User: The target is small ribosomal subunit protein bS6 from Candidatus Caldatribacterium: MQEYELGVVIRPTLTEDGVQSVVEKLKNTIVDQGGVVNAVDFWGKRRLAYPIEKQREGYYVFLRFAISPRNVAEVSRVVRYTEDILRHILVKEEKARSKEKPQAPEEAEVQALTGERETDVPTQSE

The starting nanobody, numbered sequentially: QVQLQESGGGLVQAGGSLRLSCAASGSIAGFRQMTWYRQAPGKQREWVATMNYQGATYYASSVEGRFTLSRDNAKNTVYLQMNSLKPEDTAVYYCNLWLNNRDYWGQGTQVTVSS

Co-folded model of the target and the binder:
Amino acid sequence: MQEYELGVVIRPTLTEDGVQSVVEKLKNTIVDQGGVVNAVDFWGKRRLAYPIEKQREGYYVFLRFAISPRNVAEVSRVVRYTEDILRHILVKEEKARSKEKPQAPEEAEVQALTGERETDVPTQSE
Amino acid sequence: QVQLQESGGGLVQAGGSLRLSCAASGSIAGFRQMTWYRQAPGKQREWVATMNYQGATYYASSVEGRFTLSRDNAKNTVYLQMNSLKPEDTAVYYCNLWLNNRDYWGQGTQVTVSS
């Protein structure tokens, strides 16, 4: 099992129930592929750093999960084919090394909100 | 509506064992996951262990080999057996049930491990 974080930006025109339906689809995909969902963080509707498909806002949701690396590709595929997802980033979580003290949780999932990652999974290439 | 009740917390010395229970007030048929989380004072809530609907179990690295999930379908109850307890296991333990596109939470049970 490998831990991952999936950040998604969901279309702002959906209702809250619509956002929940997208998140449920992702959660079920993970579990159907033998994974487990550890956390779901709803950050709410936020302004985008730049417009995506003429949208200036999006719902930010972060899912932390564990899954076999051989099965994570299906999660990525479902995200890429979900039209209500404007953008996503999937990051492999790194565990603290045994010789180093556990540090405060990395702020990687928070920094993903800021867009500071050099690797932005290009949702534009579909 | 489903209500969850955690029980089995308490005070135990380091190296000891406790068994937590998460009992549902109604049928949990169709559930996707049941998950234990814990939260120590001043810390963020931490994932501990999850059982999916097929009975597969997954553990955080900090508890793997010491904690064991099990289920009693007749009682709609999931158990967390906690062995070789350490002071850093001290926290309020919460049960979460993902059922019918909803997450249900219990009120939590305190576990205190003295050195």

Reply: All structures and binding effects here are predictions, with no binder made or tested.

User: What does Q33R do? In CDR1, Q33 packs against target V31, V36 and V37 and hydrogen-bonds to the V37 backbone.

Reply: It is predicted to impair binding severely, and no reliable pose emerges. Arginine may be too long to make that backbone bond in a snug, largely nonpolar site.

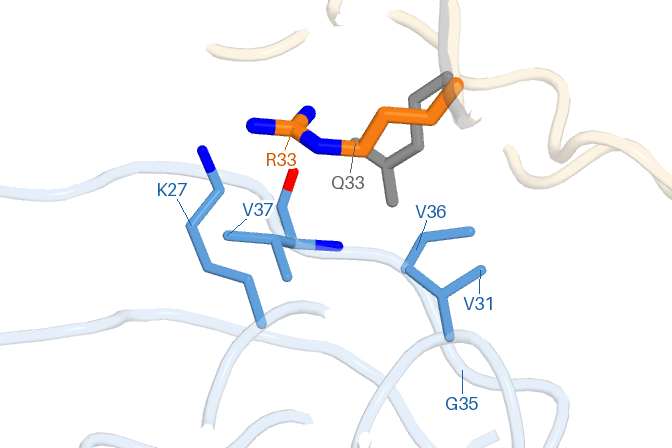
Q33R overlaid on the parent pose near target V31, V36 and V37, with the old side chain gray, the new one orange and target residues blue. Here and below, any dashes link polar atoms that lie close in one sampled model; the text goes by what most predictions agree on, which may be fewer bonds.

User: And Y58R in CDR2, where the tyrosine rests on target V36?

Reply: Predicted affinity is essentially unchanged, so the parent sequence stays. R58 touches target V36 and A66 and forms a salt bridge with E3, while binder N101 gains a hydrogen bond to target N28. Binder D103, however, comes close to the like-charged target E24, possibly offsetting those gains.

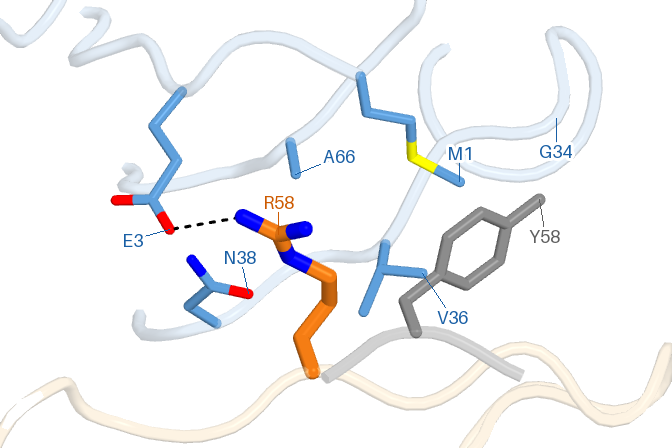
Y58R with target E3, V36 and A66.

User: What about Y58F/N101G? Besides Y58 on target V36, this changes a CDR3 asparagine that lies against target E24.

Reply: The pair is computed to be favorable and becomes the parent sequence. F58 packs against target E3, V36 and A66, while G101 only grazes E24. Broader ring packing or a more flexible loop could be responsible, but the swaps cannot be credited separately.

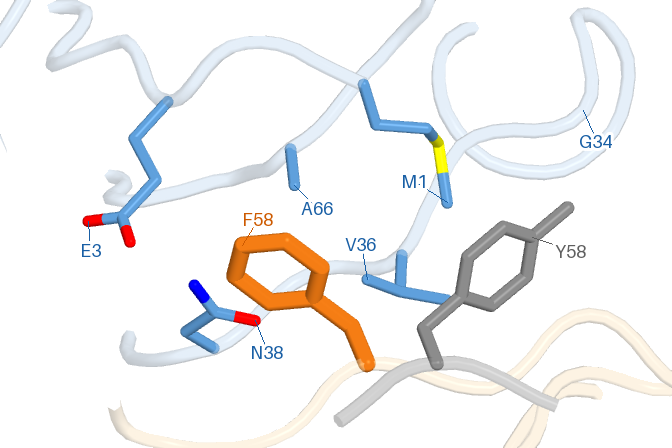
Y58F with target E3, V36 and A66.

User: How does T50F/N52W fare? Both CDR2 residues touch target V36, and N52 hydrogen-bonds to the backbone of target G35.

Reply: This variant is expected to reduce affinity sharply and has no dependable pose. Two large rings probably crowd a close approach to the target, though either could be the cause.

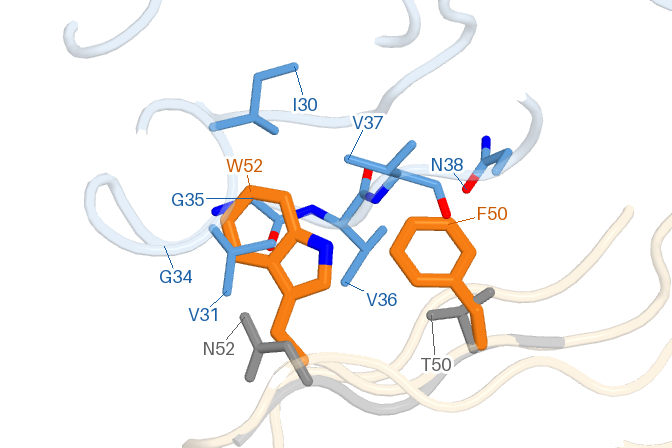
T50F/N52W overlaid on the parent pose near target G35 and V36.

User: In CDR1, R32 hydrogen-bonds to target N28 and forms a salt bridge with D32. What happens with R32Y?

Reply: The swap is computed to be highly unfavorable, leaving the placement uncertain. Tyrosine cannot supply the positive charge that this part of the target helix seems to need.

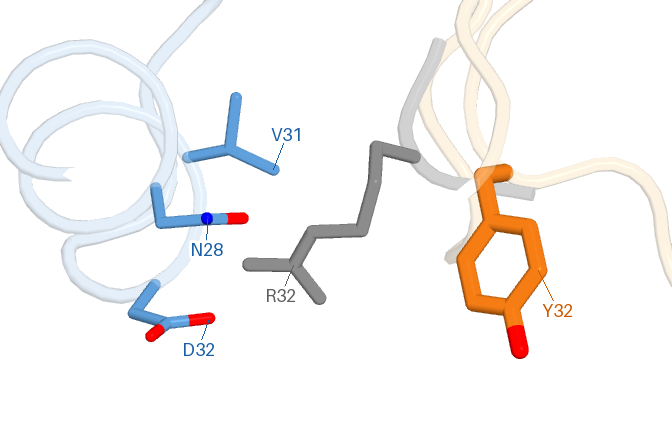
R32Y overlaid on the parent pose near target N28 and D32.

User: Consider N52Y/G101H. N52 bonds to the target's G35 backbone and touches V36, while G101 brushes target E24.

Reply: Binding is predicted to be badly impaired, with no convincing pose. Replacing N52 with a ring may again cost the backbone bond, but the histidine could also be responsible.

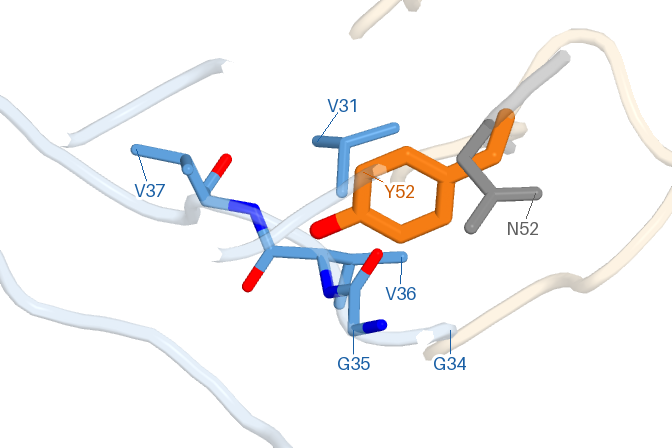
N52Y overlaid on the parent pose near target G35 and V36.

User: What of D103H, at the CDR3 aspartate that forms a salt bridge with target K27?

Reply: A large reduction in affinity is expected, and the binder has no reliable placement. Histidine lacks a negative charge, so the lysine likely loses its partner.

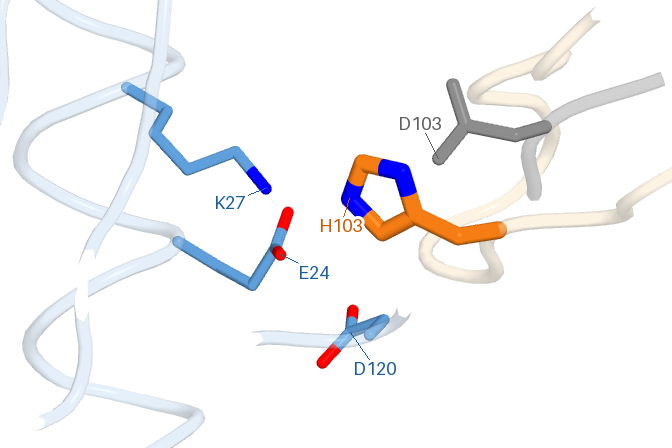
D103H with target E24 and K27.

User: Q54 in CDR2 makes only glancing contact with target V31, D32 and G34. How about Q54D?

Reply: It is predicted to improve binding and joins the parent sequence. D54 has no persistent target contact, but the pose shifts: binder R32 now packs against target V31, and binder Q33 leaves target V36. The benefit may be indirect, as the contacts do not clearly explain it.

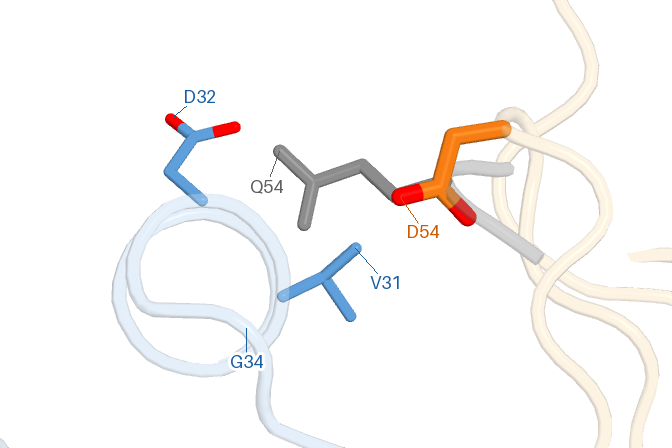
Q54D with target V31, D32 and G34.

User: And T57I, at a CDR2 threonine with no lasting target contact?

Reply: This swap is expected to enhance affinity and is also carried forward. I57 stays off the target too, yet the pose moves and binder framework residue W105 meets target P122. Isoleucine might alter how CDR2 sits, though its contacts give no explanation.

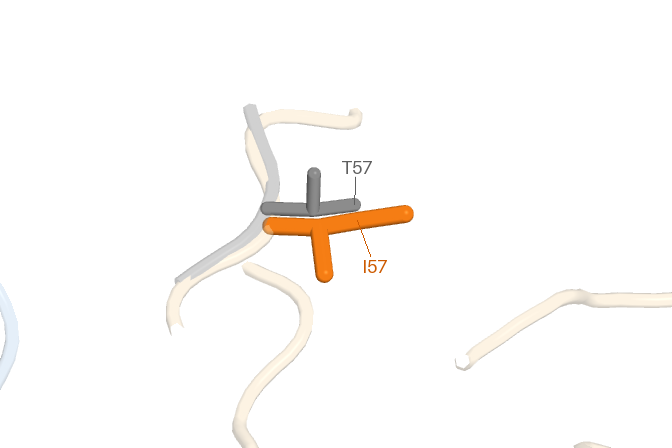
T57I, with no target residue close enough to draw.

User: What does G101P do, given that the glycine only skims target E24?

Reply: It is computed to be strongly unfavorable. Proline skims E24 just as lightly, but the pose shifts and binder W105 loses target P122. The rigid ring probably restricts the shape of CDR3.

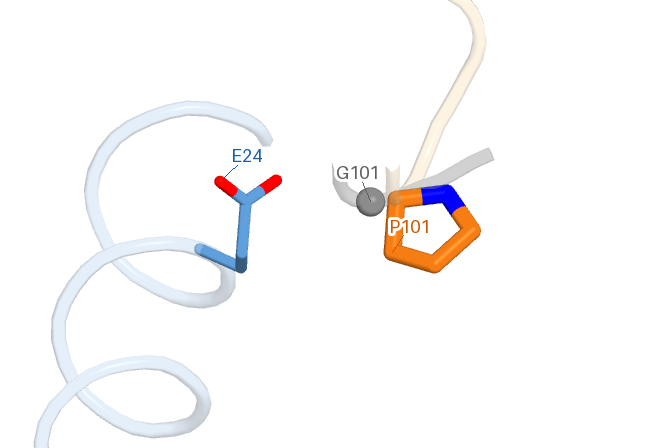
G101P with target E24.

User: F58 now lies against target M1 and V36, with G101 still just reaching target E24. What about F58L/G101D?

Reply: Together they are predicted to impair binding greatly, and no trustworthy pose results. Leucine offers less packing surface and aspartate could repel E24, but this variant cannot separate those effects.

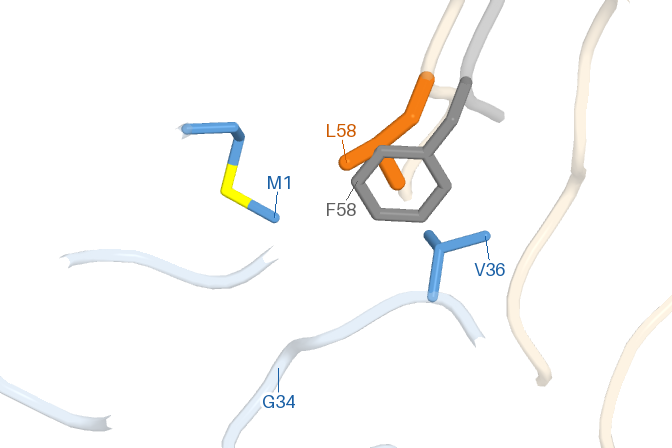
F58L with target M1 and V36.

User: How does Q33L/Y53I do? Q33 touches target V31 and V37 and bonds to the V37 backbone, while Y53 in CDR2 rests on V31.

Reply: Affinity is expected to fall steeply, with the pose unresolved. Leucine's side chain cannot hydrogen-bond, and isoleucine lacks tyrosine's flat face. Either loss might matter, even beside nonpolar valines.

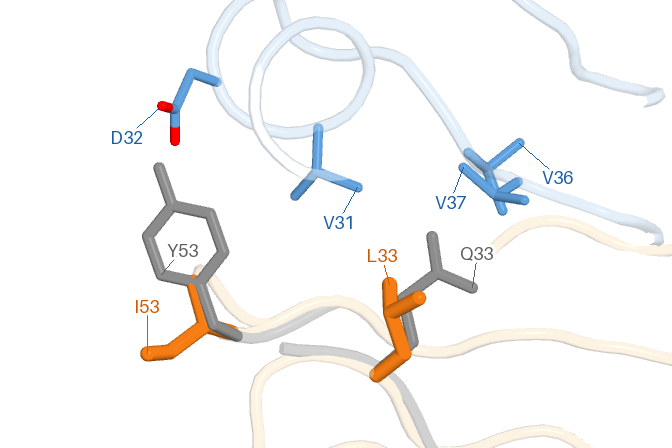
Q33L/Y53I overlaid on the parent pose near target V31 and V37.

User: What about F58L alone, changing the ring that contacts target M1 and V36?

Reply: Even alone, it is computed to be very unfavorable. L58 keeps V36 but loses M1, and in the shifted pose binder Q33 regains target V36. Since tyrosine and arginine are tolerated here in earlier designs, leucine may simply lack the reach.

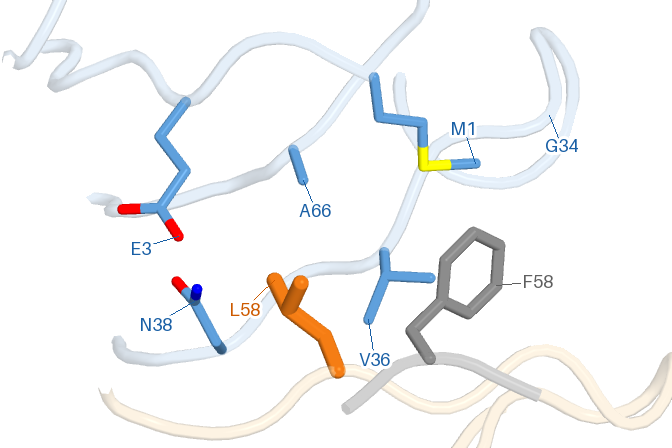
F58L with target M1, E3 and V36.

User: W98 in CDR3 covers target E24, K27, N28 and V31 and hydrogen-bonds to E24. What is the effect of W98K?

Reply: The swap is predicted to impair binding drastically, leaving no credible pose. Lysine could pair with E24, but its thin chain probably cannot replace a broad ring against the helix, and target K27 may repel it.

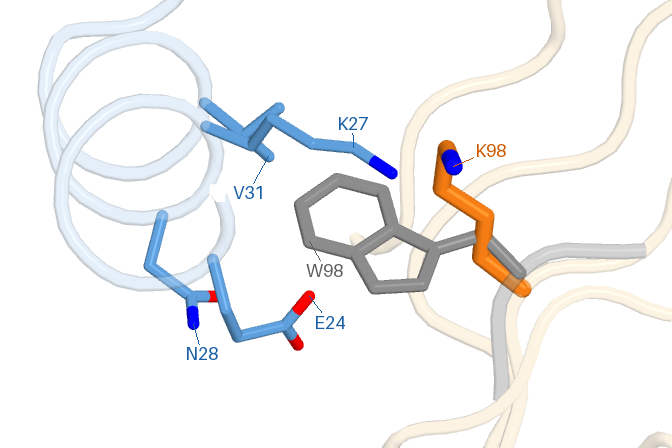
W98K overlaid on the parent pose near target E24, K27, N28 and V31.

User: And R32E? The arginine now packs against target V31 besides bonding to N28 and pairing with D32.

Reply: Reversing the charge is expected to reduce affinity greatly, and the placement becomes unreliable. Glutamate would likely repel target D32. As with tyrosine, this suggests a need for positive charge.

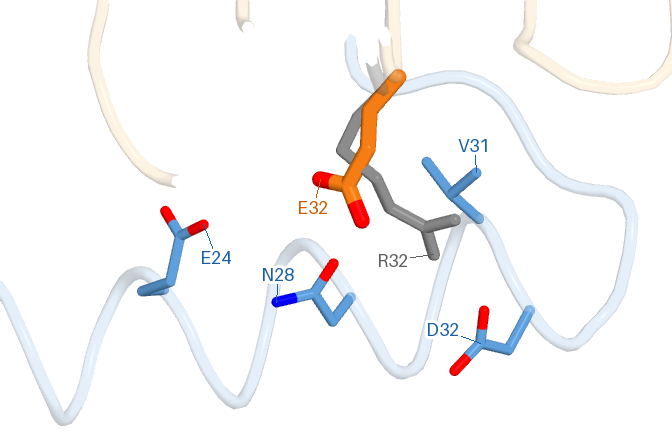
R32E overlaid on the parent pose near target N28, V31 and D32.

User: How about Y53I/G101S, with Y53 on target V31 and G101 at the fringe of target E24?

Reply: This pair is computed to be deeply unfavorable and yields no settled pose. Y53I appears in two such variants, which casts suspicion on losing the ring. It is never tried alone, though, and serine may also disturb CDR3.

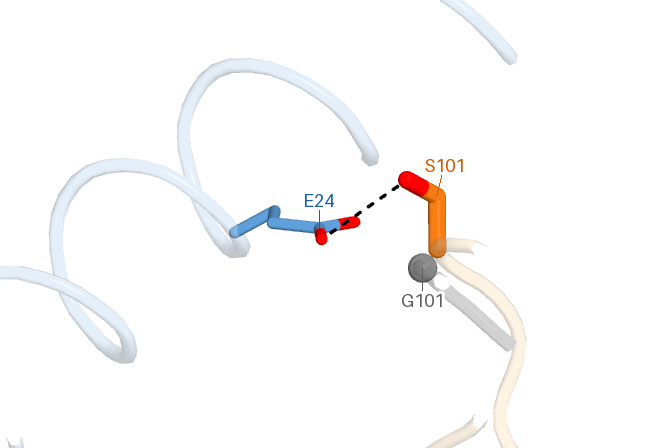
G101S with target E24.

User: Which design comes out best?

Reply: The one carrying Q54D/T57I/Y58F/N101G, which is predicted to bind far better than the start and has a confidently modelled interface: QVQLQESGGGLVQAGGSLRLSCAASGSIAGFRQMTWYRQAPGKQREWVATMNYDGAIFYASSVEGRFTLSRDNAKNTVYLQMNSLKPEDTAVYYCNLWLNGRDYWGQGTQVTVSS

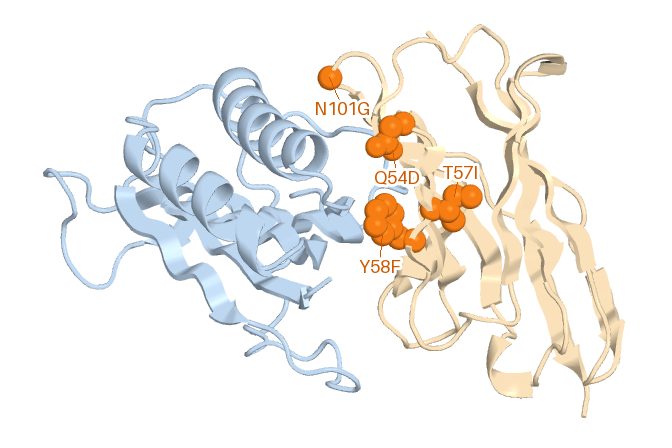
The final complex, with the target pale blue, the binder pale orange and side chains that differ from the start as orange spheres.

User: What does this target want from a binder?

Reply: Along the target helix, the predictions favor a positive binder residue at 32 facing D32, an acid at 103 facing K27, and a broad aromatic at 98 spanning E24 to V31. Binder Y53 also covers target V31.

Along the neighboring strand and loop, they favor keeping hydrogen bonds to the target backbone: binder Q33 to V37, N52 to G35 and Y37 to N38. Binder T50 and a large side chain at 58, here phenylalanine, cover target V36. From the framework, W47 rests on target N38, and W105 on target D120, V121 and P122.

Away from the main contacts, the predictions favor binder D54 and I57, apparently indirectly, and keeping G101. They argue against removing either salt bridge, arginine at 33, lysine at 98, leucine at 58 and proline at 101. Bulky rings at 50 and 52 and loss of the Y53 ring also look risky, although that evidence comes only from paired swaps.